Editing an antibody Fv against the C-terminal domain of Der

The target was the C-terminal KH-like domain of Der, a bacterial GTPase. Its sequence: MDTSPLNDLVERSVRKNPMARFQNRSMSISYATQTGIKPPTFIFFVPHAKGVHFSYERYLMNAIRSEFGFDKVPIKLIFRKKR

The starting Fv, with each chain numbered sequentially: VH: QVQLKESGPGLVQPSQTLSLTCTVSGFSDTDDYVNWVRQATGRGLEWMGGVADNGRTTYNSALKSRLTITRDTSKSQVFLKMHSLQSEDTATYYCARDYEFPGTPRSIMDAWGQGTTVTVSS VL: DIQMTQSPASLSASLGETVTIECRASEDVRNALAWYQQKPGKSPQLLIYNAKTLQTGVPSRFSGSGSGTQYSLKINSLQSEDVASYFCQHYYGLPYTFGGGTKLELK

Predicted starting complex, target first:
């Protein structure tokens, strides 16, 4: 999958609703990519995986469903520590 | 009509482990996260942590070293286990569900259980 | 962690009066701010969310205001059933934190 539309969506989504700080440190998504198709699986690289609340995960999931037409399929989000 | 009910022992001895159960009913597909909140007499409310339907947990860092929250979705139950109890852990313990606001990353505790009082004996 | 500072800690007022309770966040919570009412012997109940939106069933004499780091709960025309403790809470992120509470009593 071309990653440019996914990363554009992520950038817009984070700009609209910034991520909350975790342990007084800033949170952001540096890069996102699709890693699987059965089910569609997306990896997001963040400073602290434990700092992503499930409500923010659901927010991104719904944004992906709305933008790319996954409304009726299970999708999986994975958050990994960036280096 | 979302309902939550806490259950567990009322009296526990110091240094022992607290085990509480939150039984939930009336949940819909949008009821993904259950929180534990406690309130000591004369102190404010303290969020302890919570668990999503997929088992993902978050904890208050002040309690994380001795706190475990788990969930059995097949039984509509959420569990709290807290080790090394002390007198300052005497409190009323609540479970509360999150309602997720559409189109935002925000959720709010809009339904609370009645609470269960735990006294750590002297 | 975002610290919530609530004032006053206690408040005594007469029926029909207007009272205001203040809540300050240590950083911008972007209106992710709730108010809870806790009557004696009962669990907390959600009163206001998103700083200003009344939960279903809450009387219109309750109102919320503020933005950024400063928020207020206002009770117009105080009634006897309003005797309770009131707590603010942010939910901008985790951990959720609460103000210390305001105990409201009748004179």
């Amino acid at each position: 999958m071309d990653t440019s539309p996914l990363n554009d969506l992520v950038e817009r989504s984070v700009r609209k609703n910034p991520m909350a700080r975790f342990q007084n440190r800033s949170m952001s998504i540096s890069y996102a990519t699709q890693t699987g198709i059965k089910p569609p699986t997306f990896i997001f690289f963040v400073p602290h995986a434990k700092g992503v609340h499930f409500s923010y995960e659901r927010y991104l999931m719904n944004a992906i469903r709305s933008e790319f037409g996954f409304d009726k399929v299970p999708i999986k989000l994975i958050f990994r520590k960036k280096r | 009509q979302v309902q939550l009910k806490e259950s567990g022992p009322g009296l526990v001895q110091p240094s022992q482990t607290l085990s509480l159960t939150c039984t939930v009913s009336g949940f819909s597909d949008t009821d993904d996260y259950v929180n534990w909140v406690r309130q000591a007499t004369g102190r404010g409310l303290e969020w302890m942590g919570g668990v999503a339907d997929n088992g993902r947990t978050t904890y208050n860092s002040a309690l994380k070293s001795r706190l475990t929250i788990t969930r059995d979705t097949s039984k509509s139950q959420v569990f709290l286990k807290m080790h090394s109890l002390q007198s300052e852990d005497t409190a009323t313990y609540y479970c509360a569900r999150d309602y997720e606001f559409p189109g935002t990353p925000r959720s709010i505790m809009d339904a609370w259980g009645q609470g269960t009082t735990v006294t750590v004996s002297s | 962690d975002i610290q919530m500072t609530q004032s006053p800690a206690s408040l005594s007022a007469s029926l029909g009066e207007t009272v205001t309770i203040e809540c300050r966040a240590s950083e911008d919570v972007r209106n992710a701010l709730a108010w809870y009412q806790q009557k004696p012997g009962k669990s907390p109940q959600l009163l206001i969310y998103n700083a200003k939106t009344l939960q279903t069933g809450v009387p219109s004499r309750f109102s919320g205001s503020g933005s950024g780091t400063q928020y207020s709960l206002k009770i117009n025309s105080l009634q006897s059933e309003d005797v309770a403790s009131y707590f603010c809470q942010h939910y901008y992120g985790l951990p959720y934190t609460f103000g210390g509470g305001t105990k409201l009593e009748l004179k």

The site on the target comprised a helical face, Phe54 to Tyr59 plus Asn62, and the loop residues Asn17 to Arg21 and His53. At the start, heavy Tyr33 and Ala52 rested against target Phe54, heavy Arg56 paired with target Glu57, and heavy Glu100 paired with target Arg58. The light chain reached the loops. All structures and effects described here came from computational prediction, and none was measured.

1. Binding with heavy Ser107→Asp, light Arg30→Tyr and light Tyr92→Phe was predicted to worsen. Heavy Ser107 had grazed target His53 and Ser55, while light Arg30 and Tyr92 had leaned on target Pro18 and Ala20, respectively. The mutant could not be placed reliably, leaving the cause unclear. The starting Fv remained the template, the best design so far and the basis for further edits.

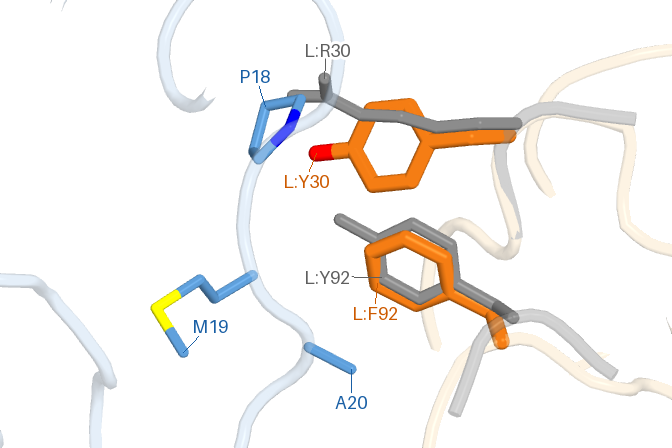
Light Tyr92→Phe and Arg30→Tyr, overlaid on the template's pose near target Pro18, Met19 and Ala20, with old side chains gray, new ones orange and target residues blue. Here and below, any dashes link polar atoms that lie close in one sampled model; a bond that most other predictions lack is treated as absent in the text.

2. Heavy Asp32→Asn, Gly103→Asp and Arg106→Tyr yielded a binder expected to grip more firmly than the template, and all were kept. Heavy position 32 stayed out of steady contact, heavy Asp103 brushed target Lys16 as well as Asn17 and Tyr59, and heavy Tyr106 just reached target Asn17. Heavy Lys64 also ceased to sit near the like-charged target Lys50. A less positive CDR-H3 may have suited this basic surface.

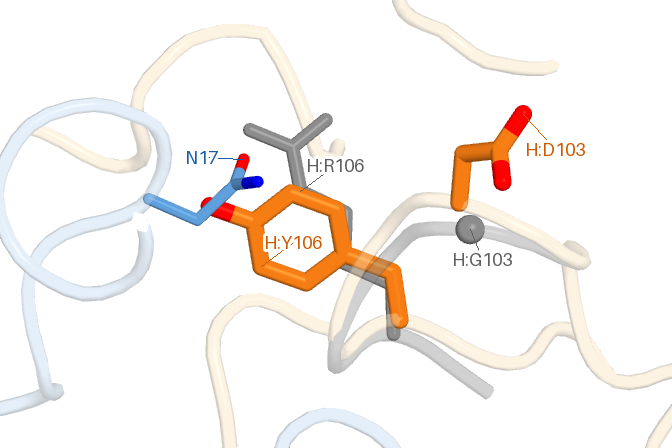
Heavy Gly103→Asp and Arg106→Tyr beside target Asn17.

3. The modelled grip of the mutant carrying heavy Asp31→Val, heavy Thr104→Phe and light Glu27→Arg loosened sharply, and the template stood. Heavy Asp31 had skimmed target Arg58, heavy Thr104 target Asn17 and Tyr59, and light Glu27 target Arg21. No dependable pose emerged, but removing acids near arginines plausibly cost electrostatic attraction.

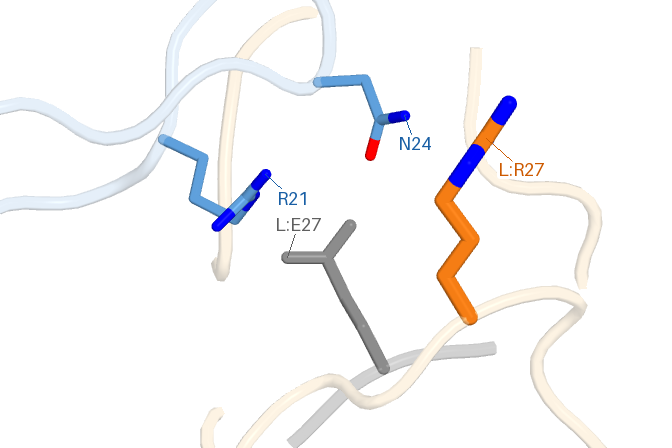
Light Glu27→Arg with target Arg21 and Asn24.

4. When heavy Tyr33→Gly, heavy Asp53→Asn and light Leu94→Phe were introduced, the prediction was tighter binding, making this the template. Heavy position 33 gave up its packing against target Phe54, and heavy position 53 its salt bridge to target Arg58. Light Phe94 still lay against target His53, which gained packing and a hydrogen bond from heavy Thr58. Those gains may have outweighed the losses.

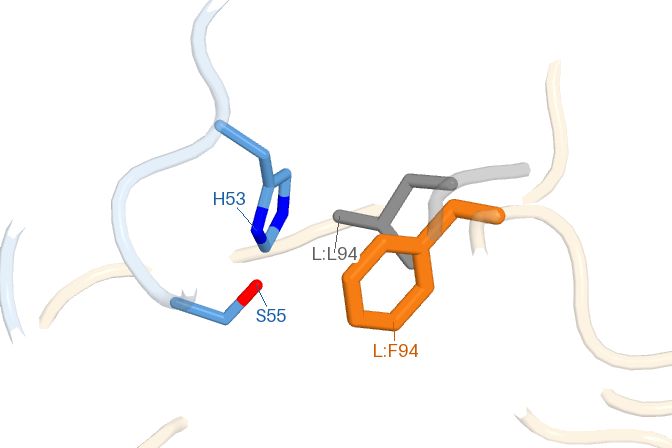
Light Leu94→Phe beside target His53 and Ser55.

5. Binding with the lone reversal light Phe94→Leu worsened in the prediction, so phenylalanine stayed. Leucine still met target His53, but heavy Thr58 lost its packing and hydrogen bond there. This isolated a benefit of the aromatic side chain in CDR-L3, whose flat face perhaps held the histidine within reach of the heavy chain.

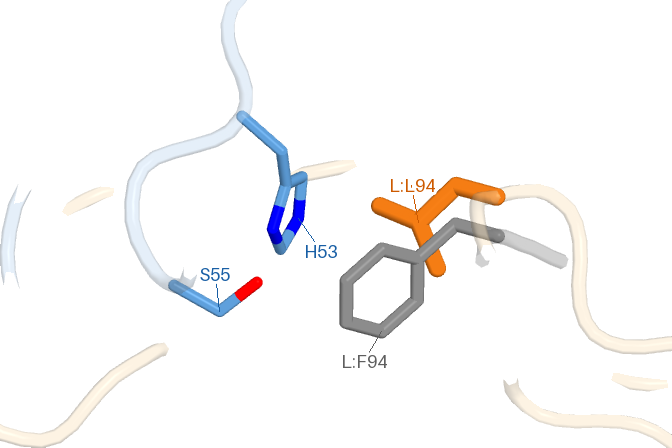
Light Phe94→Leu beside target His53 and Ser55.

6. Heavy Tyr106→Asp, light Arg30→Phe and light Tyr92→Lys yielded a binder computed to grip far less firmly, and were dropped. In the template, heavy Tyr106 made a backbone hydrogen bond to target Arg58, and the light residues covered target Pro18 and Ala20. Lysine may have suited that nonpolar patch poorly, though the mutant's placement was too uncertain to tell.

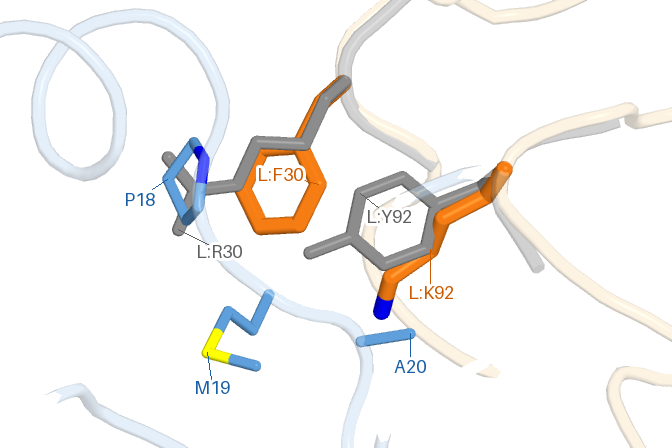
Light Tyr92→Lys and Arg30→Phe, overlaid on the template's pose near target Pro18, Met19 and Ala20.

7. The predicted grip of the mutant with heavy Asp103→Ser, light Tyr92→Leu and light Phe94→Val loosened greatly, leaving the template unchanged. Heavy Ser103 kept faint contact with target Asn17 and Tyr59, but light Leu92 lost target Ala20. Light Val94 still touched target His53, while heavy Thr58 let go of it. The smaller aliphatic side chains seemed poor substitutes for the CDR-L3 rings.

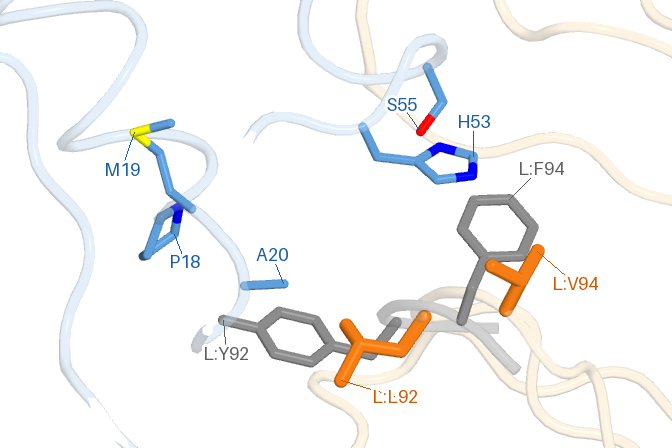
Light Tyr92→Leu and Phe94→Val with target Pro18, Met19, Ala20, His53 and Ser55.

8. Introducing heavy Pro102→Leu, Asp103→Trp and Pro105→Leu gave much looser predicted binding, and none was retained. The backbone of heavy Pro102 had hydrogen-bonded to target Asn62, heavy Asp103 had been peripheral, and heavy Pro105 had nestled among target Asn17, Tyr56 and Tyr59. No trustworthy pose resulted. Proline restricts the backbone, so these replacements may have unsettled CDR-H3.

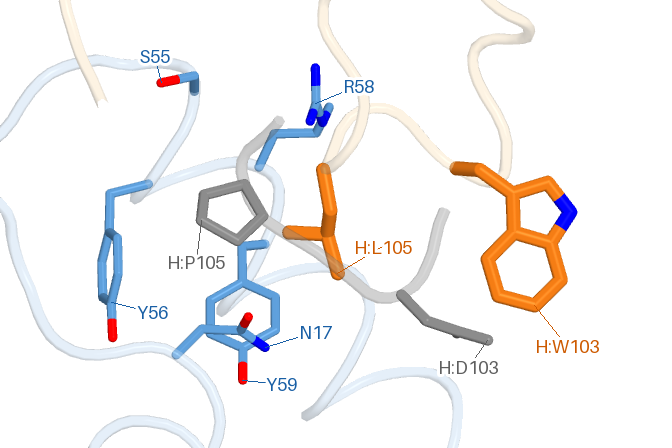
Heavy Pro105→Leu and Asp103→Trp, overlaid on the template's pose near target Asn17, Ser55, Tyr56, Arg58 and Tyr59.

9. Binding with heavy Ala52→Ile was computed to worsen greatly, so alanine remained. Isoleucine in this CDR-H2 position still pressed against target Phe54, but the hydrogen bond from heavy Thr58 to target His53 disappeared. The larger, branched side chain probably crowded a snug fit.

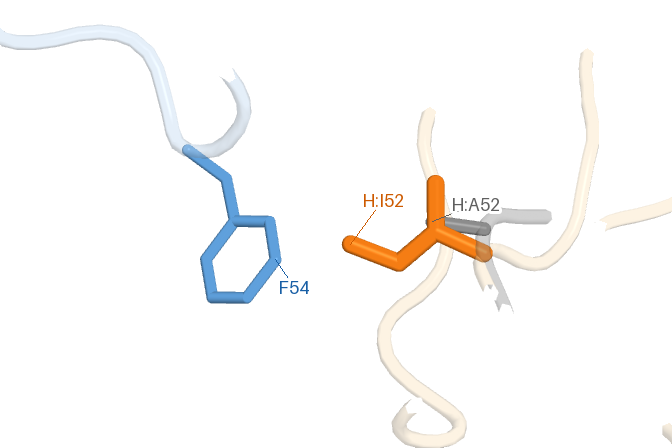
Heavy Ala52→Ile beside target Phe54.

10. Heavy Arg56→Lys, Glu100→Gly and Phe101→Leu yielded a binder predicted to hold far less firmly, and were discarded. Heavy Lys56 preserved the packing against target Phe54 and the salt bridge to target Glu57. Heavy Gly100 lost both packing and charge pairing with target Arg58, and heavy Leu101 lost a glancing contact with it. Backbone hydrogen bonds from heavy Pro102 to target Asn62 and heavy Thr104 to target Arg58 also vanished, suggesting that CDR-H3 had lost its anchorage.

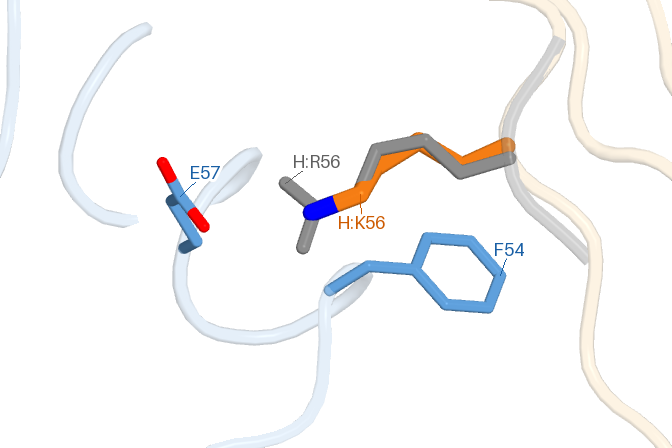
Heavy Arg56→Lys with target Phe54 and Glu57.

11. The computed grip of the mutant bearing heavy Thr58→Trp, heavy Pro105→Glu and light Phe94→Ser loosened markedly, and the template was kept. These edits replaced both partners of target His53 and put a charge where proline had met target Tyr56 and Tyr59. Any of them could have hurt, and there was no credible pose to distinguish them.

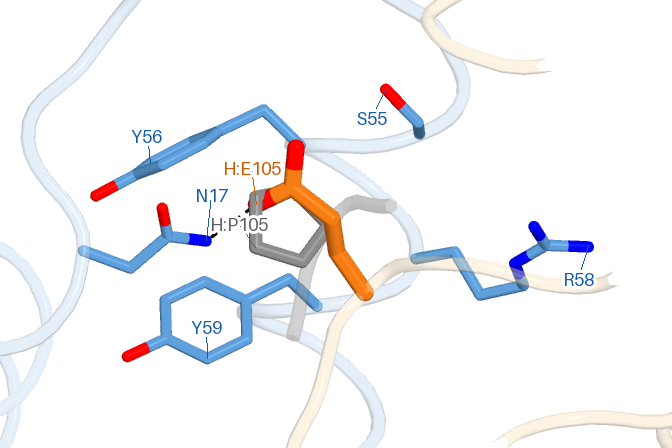
Heavy Pro105→Glu with target Asn17, Ser55, Tyr56, Arg58 and Tyr59.

12. With heavy Asn54→Asp, heavy Pro105→Ser and light Gly93→Arg introduced, modelled binding was much looser, and the mutant was set aside. Heavy Asn54 had only brushed target Phe54, and light Gly93 target Ala20. Small, polar serine may have failed to replace proline's packing against the target tyrosines, but an uncertain pose left this unresolved.

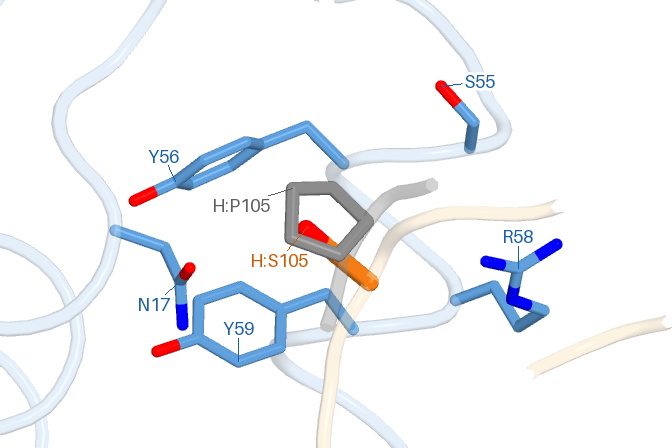
Heavy Pro105→Ser, overlaid on the template's pose near target Asn17, Ser55, Tyr56, Arg58 and Tyr59.

13. Binding with heavy Thr57→Gly, Pro102→Ala and Asp103→Ser was expected to worsen severely, so the template stood. Heavy Thr57 and Asp103 had made only marginal contacts, whereas the backbone of heavy Pro102 had bonded to target Asn62. Greater loop flexibility was a possible cause, though the mutant had no reliable placement.

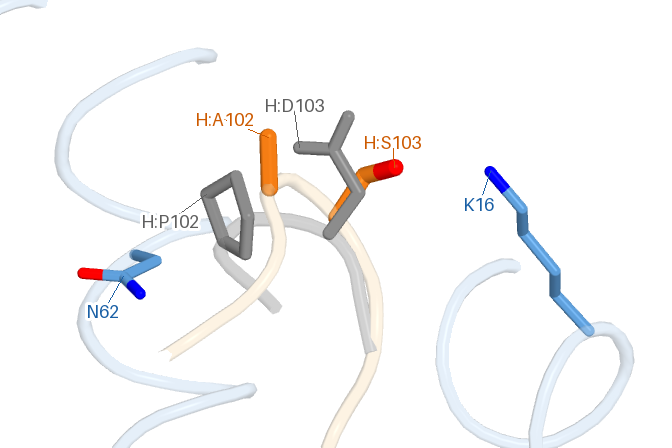
Heavy Asp103→Ser and Pro102→Ala with target Lys16 and Asn62.

14. Light Arg30→Tyr yielded a binder predicted to grip more firmly, which became the template. Both side chains at this CDR-L1 position lay against target Pro18, but aromatic rings stack well on proline, which may explain the gain. Heavy Thr58 stopped packing against target His53 yet kept its hydrogen bond. The same edit had appeared in mutant 1, whose setback probably reflected its other edits or its different template.

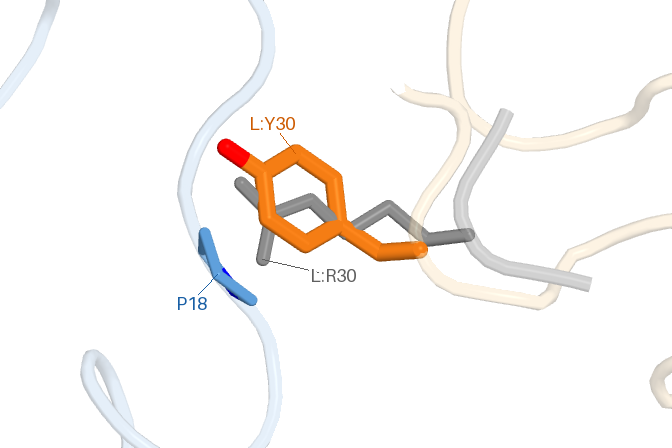
Light Arg30→Tyr beside target Pro18.

15. The predicted grip of the heavy Gly33→Tyr, Glu100→Pro and Thr104→Ser mutant loosened steeply, and it was not kept. Heavy Gly33 had made no lasting contact, but target Arg58 had been held by heavy Glu100 and the backbone of heavy Thr104. Proline could not supply the salt bridge, a plausible cause, although no clear pose emerged.

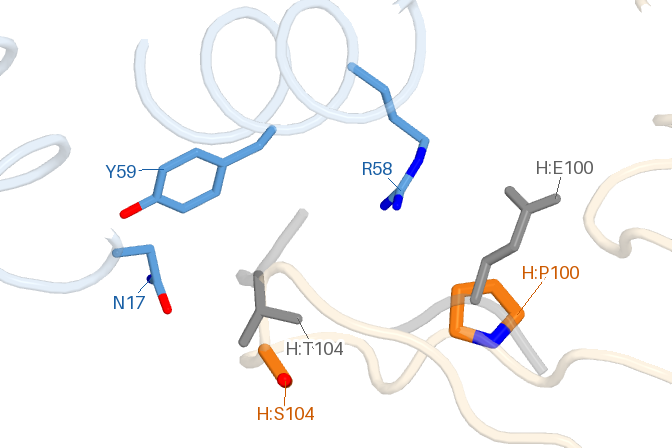
Heavy Glu100→Pro and Thr104→Ser, overlaid on the template's pose near target Asn17, Arg58 and Tyr59.

16. When heavy Asn54→Asp, light Tyr92→Phe and light Phe94→Leu were introduced, looser binding was predicted, and the template stayed. Light Phe92 covered target Pro18, Met19 and Ala20 but, lacking a hydroxyl, lost tyrosine's hydrogen bonds to the backbone of target Pro18 and Met19. Light Leu94 still met target His53, while heavy Thr58 traded its hydrogen bond there for packing against target Phe54, which heavy Asp54 no longer grazed. The missing hydrogen bonds may have accounted for the decline.

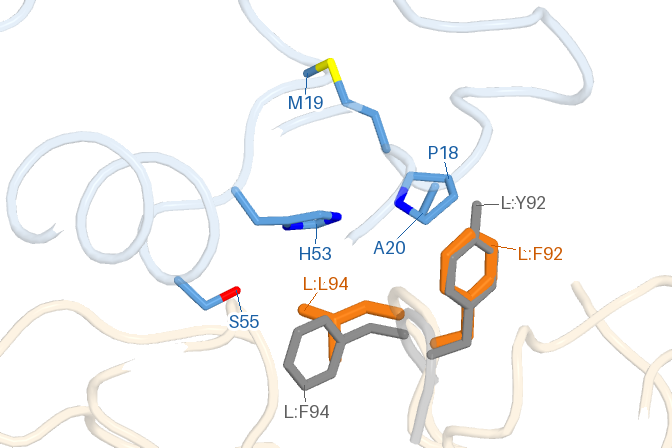
Light Tyr92→Phe and Phe94→Leu with target Pro18, Met19, Ala20, His53 and Ser55.

The best design was mutant 14, combining heavy Asp32→Asn, Tyr33→Gly, Asp53→Asn, Gly103→Asp and Arg106→Tyr with light Arg30→Tyr and Leu94→Phe. It was predicted to bind far better than the starting Fv, with moderate confidence in its interface. Its sequence: VH: QVQLKESGPGLVQPSQTLSLTCTVSGFSDTDNGVNWVRQATGRGLEWMGGVANNGRTTYNSALKSRLTITRDTSKSQVFLKMHSLQSEDTATYYCARDYEFPDTPYSIMDAWGQGTTVTVSS VL: DIQMTQSPASLSASLGETVTIECRASEDVYNALAWYQQKPGKSPQLLIYNAKTLQTGVPSRFSGSGSGTQYSLKINSLQSEDVASYFCQHYYGFPYTFGGGTKLELK

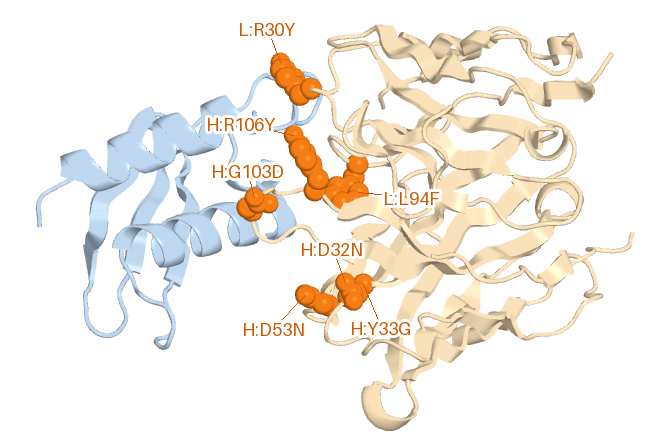
The final complex, with the target pale blue, the binder pale orange and side chains that differ from the start as orange spheres.

In the light chain, the predictions favored aromatic rings facing the target's loops: light Tyr30 on target Pro18 and light Phe94 on target His53, each supported by a single edit. Light Tyr92 offered both a ring and a hydroxyl for the target backbone, though it was only changed alongside other residues.

In the heavy chain, they favored small heavy Ala52 over bulkier isoleucine against target Phe54, with heavy Thr58 hydrogen-bonded to target His53. Combined edits pointed, less directly, to keeping acidic heavy Glu100 for target Arg58, heavy Pro102 by target Asn62, and heavy Pro105 against target Tyr56 and Tyr59. The changes they discouraged were crowding target Phe54, removing that acid or the CDR-H3 prolines, and replacing the rings at light positions 92 and 94 with nonaromatic side chains.